Target, a SnoaL-like domain-containing protein from Pseudomonadota: MTDKRIQNLLDIEEIRNLRVLYSHYLDSANVRQLGNVFTDDAIVEVTVGSMRGIEAIQKGLGDAVTLFDRDGKGNYPFLHAVTNHWVRITGPDTAEGRCYLIDFETASKPDPNPLLLLGLYSDQYRRVDGEWRISRSRLETVWPKREGGEGLGEPGNGMTFPS

Starting design, a 71-residue minibinder: SEKKYESIEAIKAERERIVDAYVNGEISLKEAAKRLNKVLEEAAPDLTRDEFYDLRQLKLRRVLRKRAEKQ

The predicted pose of the binder on its target:
């Protein structure tokens, strides 16, 4: 009983670190290192589209780095701040979680309105070879709204909580 | 300052020309990104915040969709 509660705490802390590492790797344009964050078969659904498998994830996010690099210096000019990370262990090798995203542009081009996105990640995690990885991640846009509803977020402030 | 684009549709049309040039192999992704970023910089003074976000956030999705259609 006590050992299981301690193990759950350790697992939750490792999972929280995955979310933090994702932001550090992405914001530093280290998309190759995302193999340390995602399972090989992971599914990622974010504002730039759906990506299935680690090769597609690295390709798609690498293309995002190129497309958003306004200064031509190989920078990804965003900061993906995550907070309010809730995690639940659902089995010996499975977990789920959710966290808030505050994502804003760190390069002020074009002036004066840098991008700001407020979102919600809904994640599934799986332990593979003794290490936790993100197996599925879906970004819901809380604000701002997107033209045509092409984003992954739902309208307004109707945030749902997994049961 | 002088208005660079007549409308949102003119901005979208220029984006499509750049994306098509990339998909057809005429320019690299890096060159397409440079041109797309320039379009956004020139249009930004005339855009609302929502319009700017829509145009910026959709450019990678548009590139990926066009690439898939070519295959």
């Amino acid at each position: 009983m006590t050992d299981k509660r301690i193990q759950n705490l350790l697992d939750i802390e490792e999972i929280r670190n995955l979310r933090v590492l994702y932001s550090h790797y992405l914001d530093s344009a280290n998309v190759r290192q995302l193999g340390n964050v995602f399972t090989d078969d992971a599914i990622v659904e974010v504002t730039v589209g759906s990506m299935r498998g680690i090769e597609a994830i690295q390709k798609g996010l690498g293309d995002a780095v190129t497309l958003f690099d306004r200064d031509g210096k190989g920078n990804y000019p965003f900061l993906h701040a995550v907070t309010n990370h809730w995690v639940r262990i659902t089995g010996p090798d499975t977990a789920e979680g959710r966290c808030y995203l505050i994502d804003f542009e760190t390069a002020s081009k074009p002036d004066p309105n840098p991008l700001l996105l407020l979102g919600l990640y809904s994640d599934q995690y799986r332990r593979v070879d003794g290490e936790w990885r993100i197996s599925r991640s879906r970004l819901e846009t809380v604000w701002p709204k997107r033209e045509g509803g092409e984003g992954l977020g739902e309208p307004g402030n109707g945030m749902t909580f997994p049961s | 300052s002088e208005k660079k684009y007549e409308s949102i549709e003119a901005i979208k049309a220029e984006r499509e020309r750049i994306v098509d040039a990339y998909v057809n192999g005429e320019i690299s992704l890096k060159e397409a990104a440079k041109r797309l970023n320039k379009v956004l910089e020139e249009a930004a003074p005339d855009l609302t915040r929502d319009e700017f976000y829509d145009l910026r956030q959709l450019k990678l999705r548009r590139v990926l969709r066009k690439r898939a259609e070519k295959q």

The site on the target combines a helix carrying D63, T66, L67 and F68, a stretch from V46 to R52, and a long loop between E105 and L116, with P144 and R146 also contributing. Every structure and outcome here is a model's prediction, plausible but untested by experiment.

Each trial makes one or more replacements in the binder and is compared with the reference, the best design so far. The first reference is the starting design, which has no reliable placement on the target.

## Trial 1: N37S

Q: Binder N37, in helix 2, has no known partner yet. Does N37S send binding up, down or nowhere?

A: Down, in the prediction. The binder still has no settled position, so contacts cannot explain why.

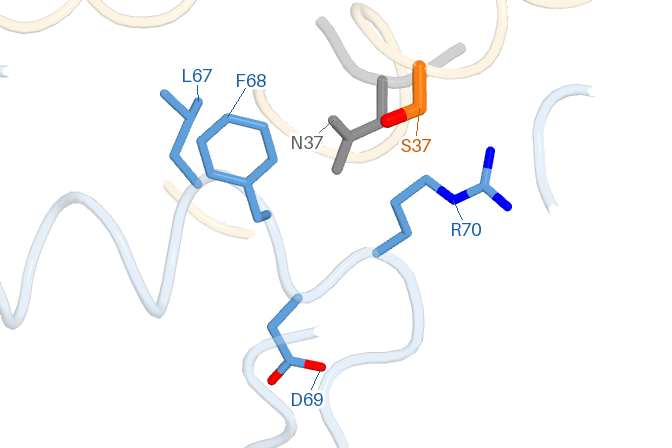
N37S near target L67, F68 and R70, with the old side chain gray, the new one orange and target residues blue. Each close-up shows one of several predicted models, with close polar atoms joined by dashes; only those that persist from model to model count as bonds in the text.

## Trial 2: L29F

Q: L29 also sits in helix 2 of the unplaced binder. Is L29F a favourable change?

A: Yes, it is predicted to be, and it becomes the reference. F29 rests against target D63 and T66, its broad ring probably giving the binder a surface to dock with.

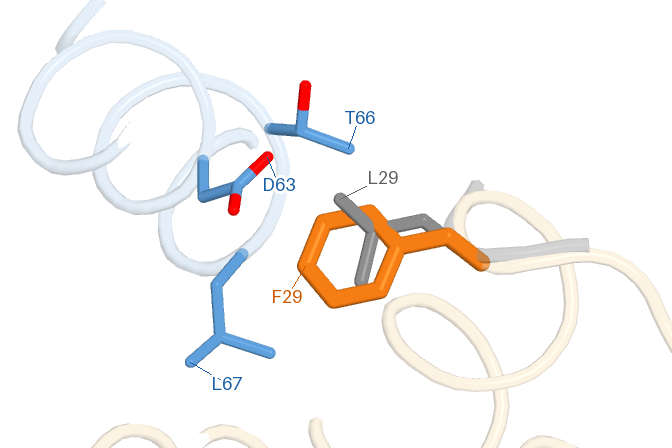
L29F beside target D63, T66 and L67.

## Trial 3: L64K

Q: Binder L64, in helix 3, grazes target V48 and D63. L64K: good idea or bad?

A: Bad idea; predicted binding drops. The binder loses its defined position, perhaps because a charge suits the greasy target V48 poorly.

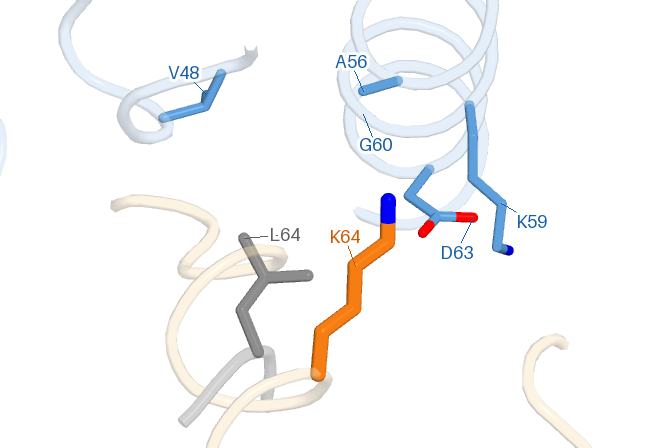
L64K laid onto the earlier design's pose, near target V48, K59 and D63.

## Trial 4: D50Q, L58A and K59M

Q: In binder helix 3, D50 has no lasting contact, L58 brushes target E147, and K59 lies against target L67 and F68. Is binding gained or reduced with D50Q, L58A and K59M?

A: Gained, by a large predicted margin, and all three are kept. Q50 meets target L115, M59 touches target L67, and A58 has no partner. The binder shifts, bringing its K30, R49 and Y53 onto target T66, P114 and F68 respectively. Shedding charges near hydrophobic residues may help, but no single replacement can take the credit.

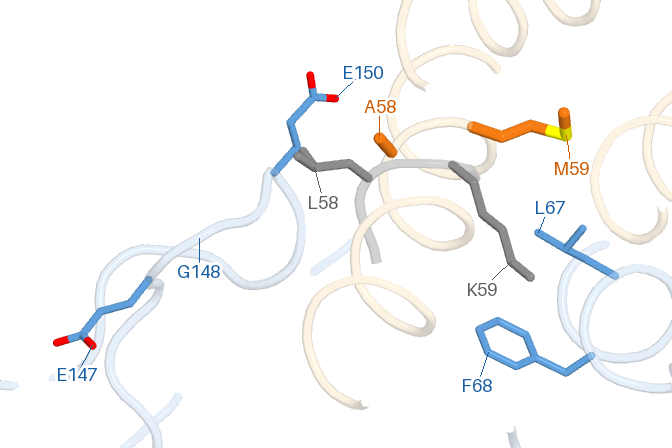
K59M and L58A, with target L67, F68 and E147.

## Trial 5: L64K

Q: Binder L64 now nestles against target V48 and M51. Is binding up, down or flat with L64K here?

A: Far down, the model says. K64 hydrogen-bonds to the target's V48 backbone, but the binder moves and its F29 loses target L67. One hydrogen bond seems poor payment for putting a charge on a hydrophobic patch.

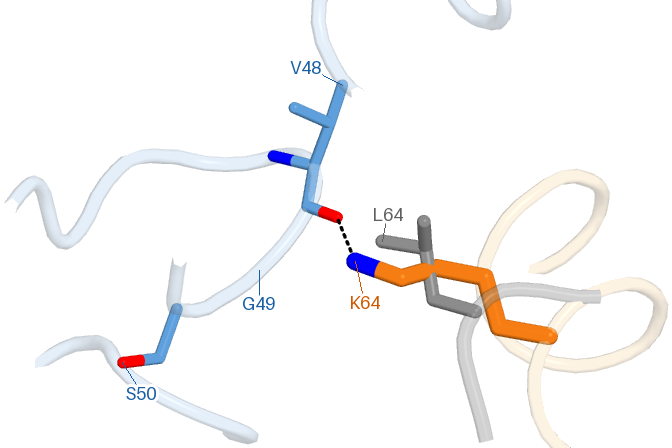
L64K near target V48, G49 and S50, with the old binder laid onto the new pose.

## Trial 6: T48S

Q: T48, in a binder loop, just reaches target P110. Would T48S be favourable?

A: Neutral: predicted binding is about the same, and the reference keeps threonine. S48 skims target K109 instead, suggesting the lost methyl group does little.

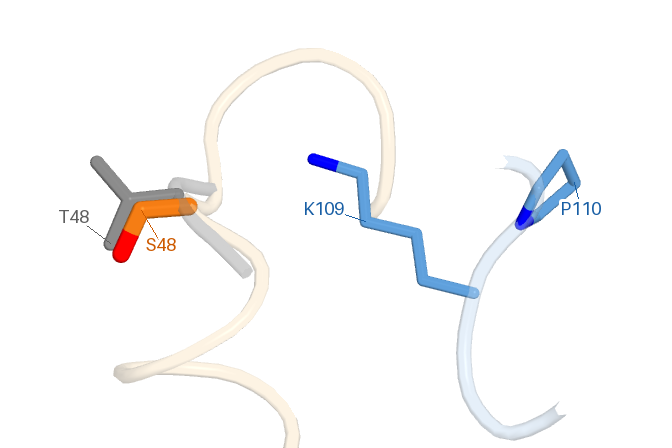
T48S beside target K109 and P110.

## Trial 7: F29L, A58L and L60W

Q: Binder F29 covers target D63, T66 and L67, while binder A58 has no partner. Helix 3's L60 contacts target V48, D63, A64 and L67. Are F29L, A58L and L60W a good idea?

A: A bad one; modelled binding drops sharply. L29 keeps the same partners, L58 finds none, and W60 spreads across target M51 and the target helix. The binder shifts, and its N37 loses a hydrogen bond to the target's L67 backbone. Tryptophan's bulk may contribute, though the replacements are not separated here.

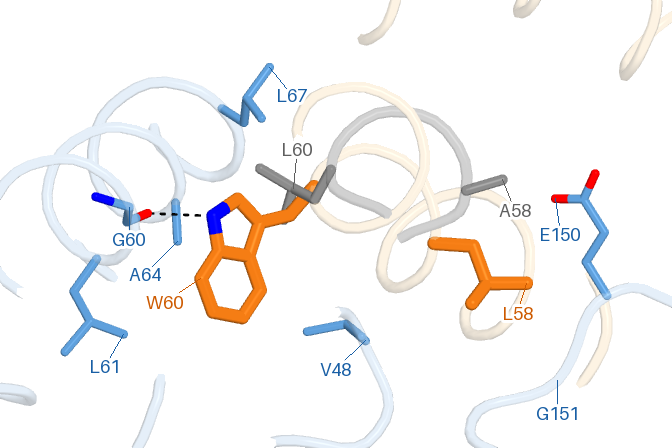
L60W and A58L, with target V48, G60, A64 and L67.

## Trial 8: P45I and Q57V

Q: Binder loop residue P45 has no stable contact, and Q57 in helix 3 leans on target V48. Do P45I and Q57V gain or reduce binding?

A: A gain is predicted, and both carry forward. I45 remains free, while V57 lightly touches target T47, V48 and F68. Binder Y53 gains a hydrogen bond to target T47, and binder R56 reaches target R70. The compact valine may let its neighbours settle, but either replacement could be responsible.

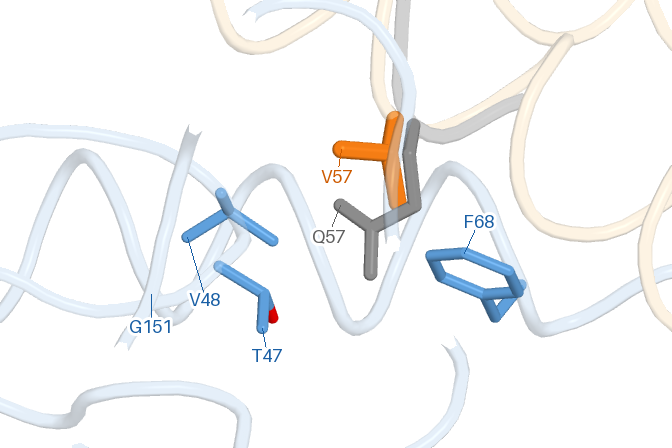
Q57V among target T47, V48 and F68.

## Trial 9: A44Q

Q: A44, in the same binder loop, makes no regular contact with the target. Up, down or flat for A44Q?

A: Up, as computed, making this the reference. Q44 has no partner either, but binder R49 gains a salt bridge to target E105 and stops packing against target D111. Any benefit is presumably indirect.

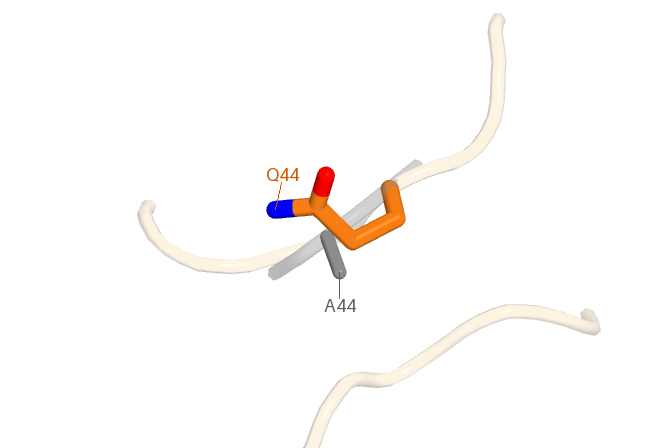
A44Q, with no target residue close enough to draw.

## Trial 10: L60W

Q: Binder L60 fits against target V48, D63 and A64. Is L60W favourable on its own?

A: No, it is predicted to be strongly unfavourable. W60 hydrogen-bonds to the target's G60 backbone but leaves target V48, and binder N37 and R49 lose existing contacts. The ring is probably too large for this spot.

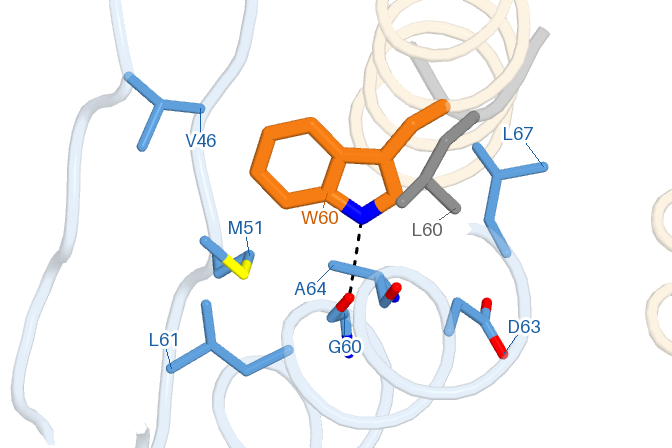
L60W beside target G60, D63 and A64.

## Trial 11: F29I

Q: Binder F29 lies across target D63, T66 and L67. F29I: good idea or bad?

A: Bad idea; expected binding falls steeply. I29 touches the same residues, yet binder N37 loses its backbone bond to target L67. A branched side chain apparently cannot seat the helix as a flat ring does.

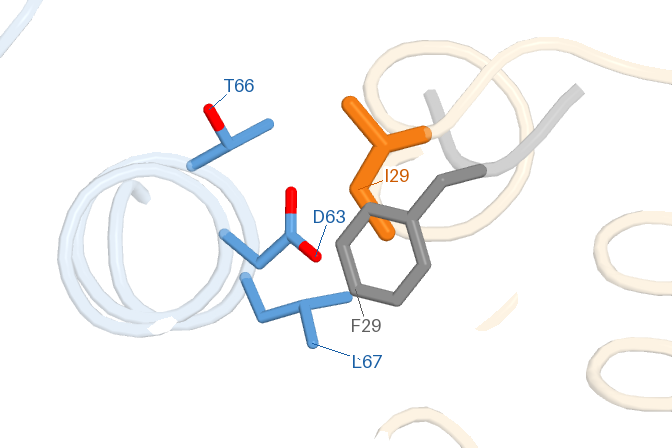
F29I against target D63, T66 and L67.

## Trial 12: F29N

Q: Of F29's target partners, D63 and T66 are polar and L67 is not. Is binding gained or reduced with F29N?

A: Greatly reduced, in the model. N29 hydrogen-bonds to target D63 and keeps T66 but lets go of L67. The polar bond seems no substitute for aromatic packing.

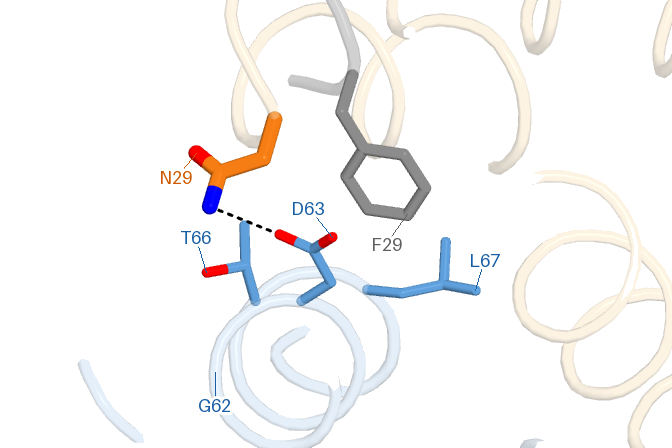
F29N with target G62, D63, T66 and L67.

## Trial 13: R49P

Q: Binder R49, starting helix 3, hydrogen-bonds to the target backbone at E105, A107, D111 and N113. It also pairs with target E105's charge and lies against P114 and L116. Does R49P move binding up, down or neither?

A: Down, by prediction. P49 touches only target P110, likely because proline lacks the reach, charge and hydrogen-bond donors to hold this loop.

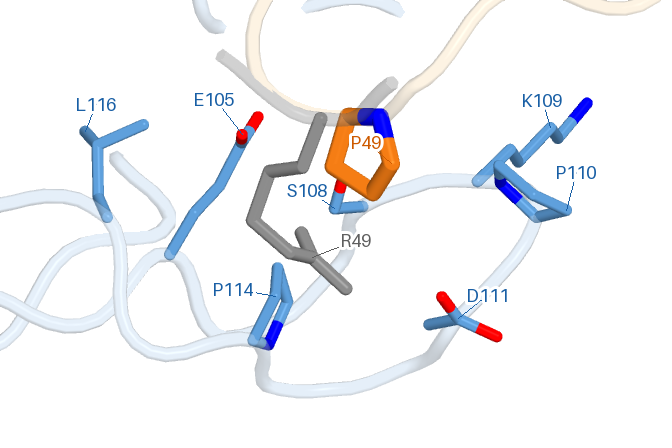
R49P near target E105, P110, D111 and P114.

## Trial 14: F29R

Q: Binder F29 contacts the target's acidic D63, along with T66 and L67. Could F29R be favourable?

A: No, the computed result is far worse. R29 forms a salt bridge with target D63 and bonds to the target's K59 backbone, but loses target L67. Even a matching charge does not appear to replace the ring.

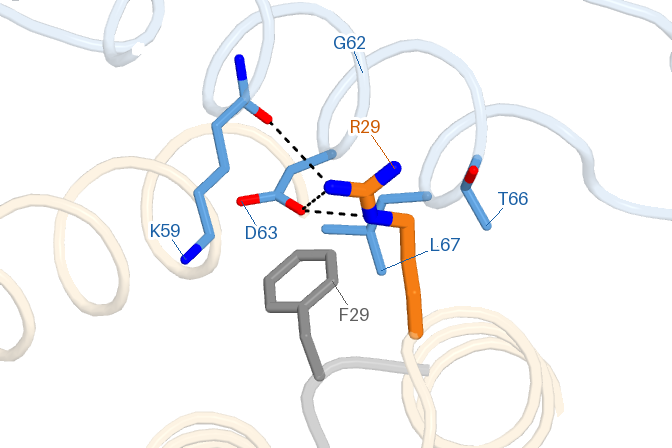
F29R near target K59, D63 and T66.

## Trial 15: L36P and R49L

Q: Binder L36, in helix 2, brushes target L67, and binder R49 grips target E105 and the following loop. Are L36P and R49L a good idea?

A: A bad one; predicted affinity plunges. P36 has no partner, and L49 keeps the packing but loses the salt bridge and most of the hydrogen bonding. Proline may also distort helix 2, so blame cannot be assigned.

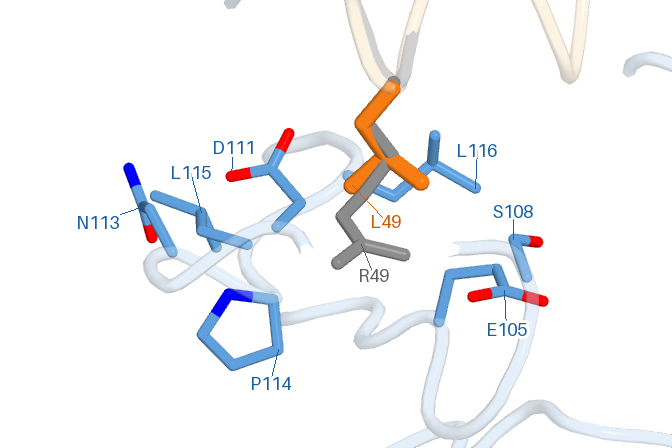
R49L among target E105, D111, P114 and L116.

## Trial 16: R15A

Q: R15, in binder helix 1, has no persistent target contact. Is binding gained or reduced with R15A?

A: Reduced, by a large predicted margin. A15 has no partner either, so direct contacts do not explain it. Binder K30, R49 and Y53 lose some packing, hinting that R15 supports the binder's shape.

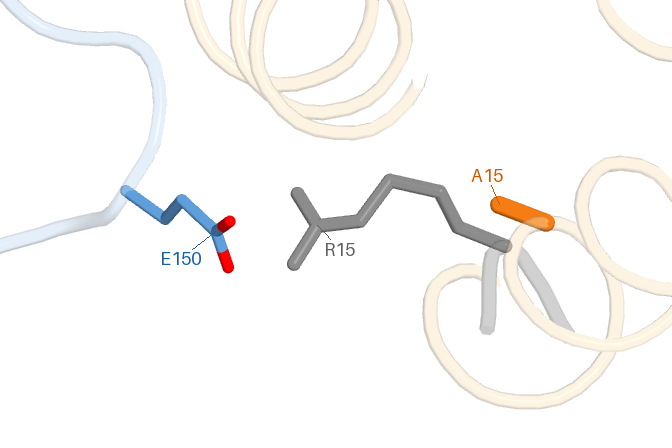
R15A with target E150.

## Trial 17: Q71I

Q: The binder's C-terminal Q71 hydrogen-bonds to the backbone of target R52. Up, down or flat with Q71I?

A: Down, the model predicts. I71 finds no lasting contact, probably because its side chain cannot form that bond.

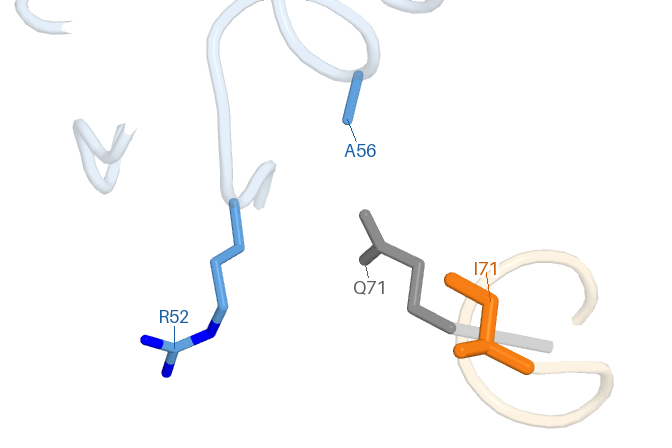
Q71I near target R52 and A56.

## Trial 18: F29L and R56M

Q: Binder F29 covers target D63, T66 and L67. Binder R56, in helix 3, rests on target L67, F68 and the like-charged R70. Are F29L and R56M favourable together?

A: No, they are predicted to be very unfavourable. M56 keeps target L67 and F68 and removes the like-charge pairing, but L29 loses target L67. Earlier trials make the missing ring a suspect, while R56M's own effect is unknown.

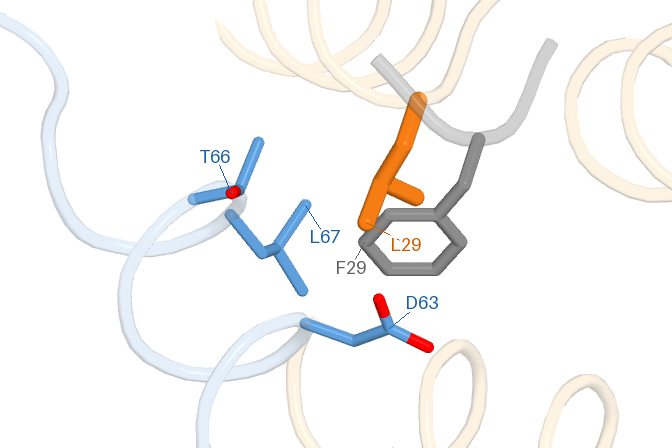
F29L beside target D63, T66 and L67.

## What this target wants

The best design is the reference from trial 9, carrying L29F, A44Q, P45I, D50Q, Q57V, L58A and K59M. It is predicted to be far better than the start, with a confidently modelled interface.

Final design: SEKKYESIEAIKAERERIVDAYVNGEISFKEAAKRLNKVLEEAQIDLTRQEFYDLRVAMLRRVLRKRAEKQ

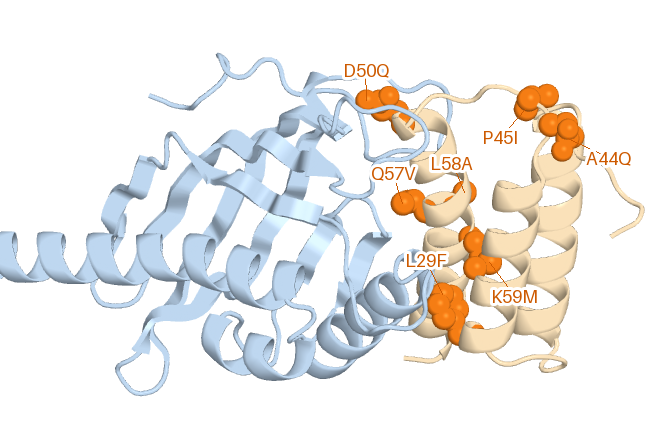
The final complex, with the target pale blue, the binder pale orange and side chains that differ from the start as orange spheres.

The predictions favour phenylalanine at binder position 29, lying across target D63, T66 and L67, over leucine, isoleucine, asparagine or arginine. They favour leucines at binder positions 60 and 64 around target V48, and arginine at 49 to pair with target E105 and hydrogen-bond along the adjoining loop.

Polar side chains hold the target's backbone elsewhere: binder N37 at target L67, binder Q50 at target L115 and L116, and binder Q71 at target R52. Binder Y53 packs against target F68, F78 and L116, while binder D54 and R67 form salt bridges with target R146 and D63, though no trial varies these three.

The predictions argue against tryptophan at binder position 60, lysine at 64, proline at 49, and trading hydrophobic packing for a lone polar bond. They also favour keeping binder R15 and Q44, which appear to matter without steadily touching the target.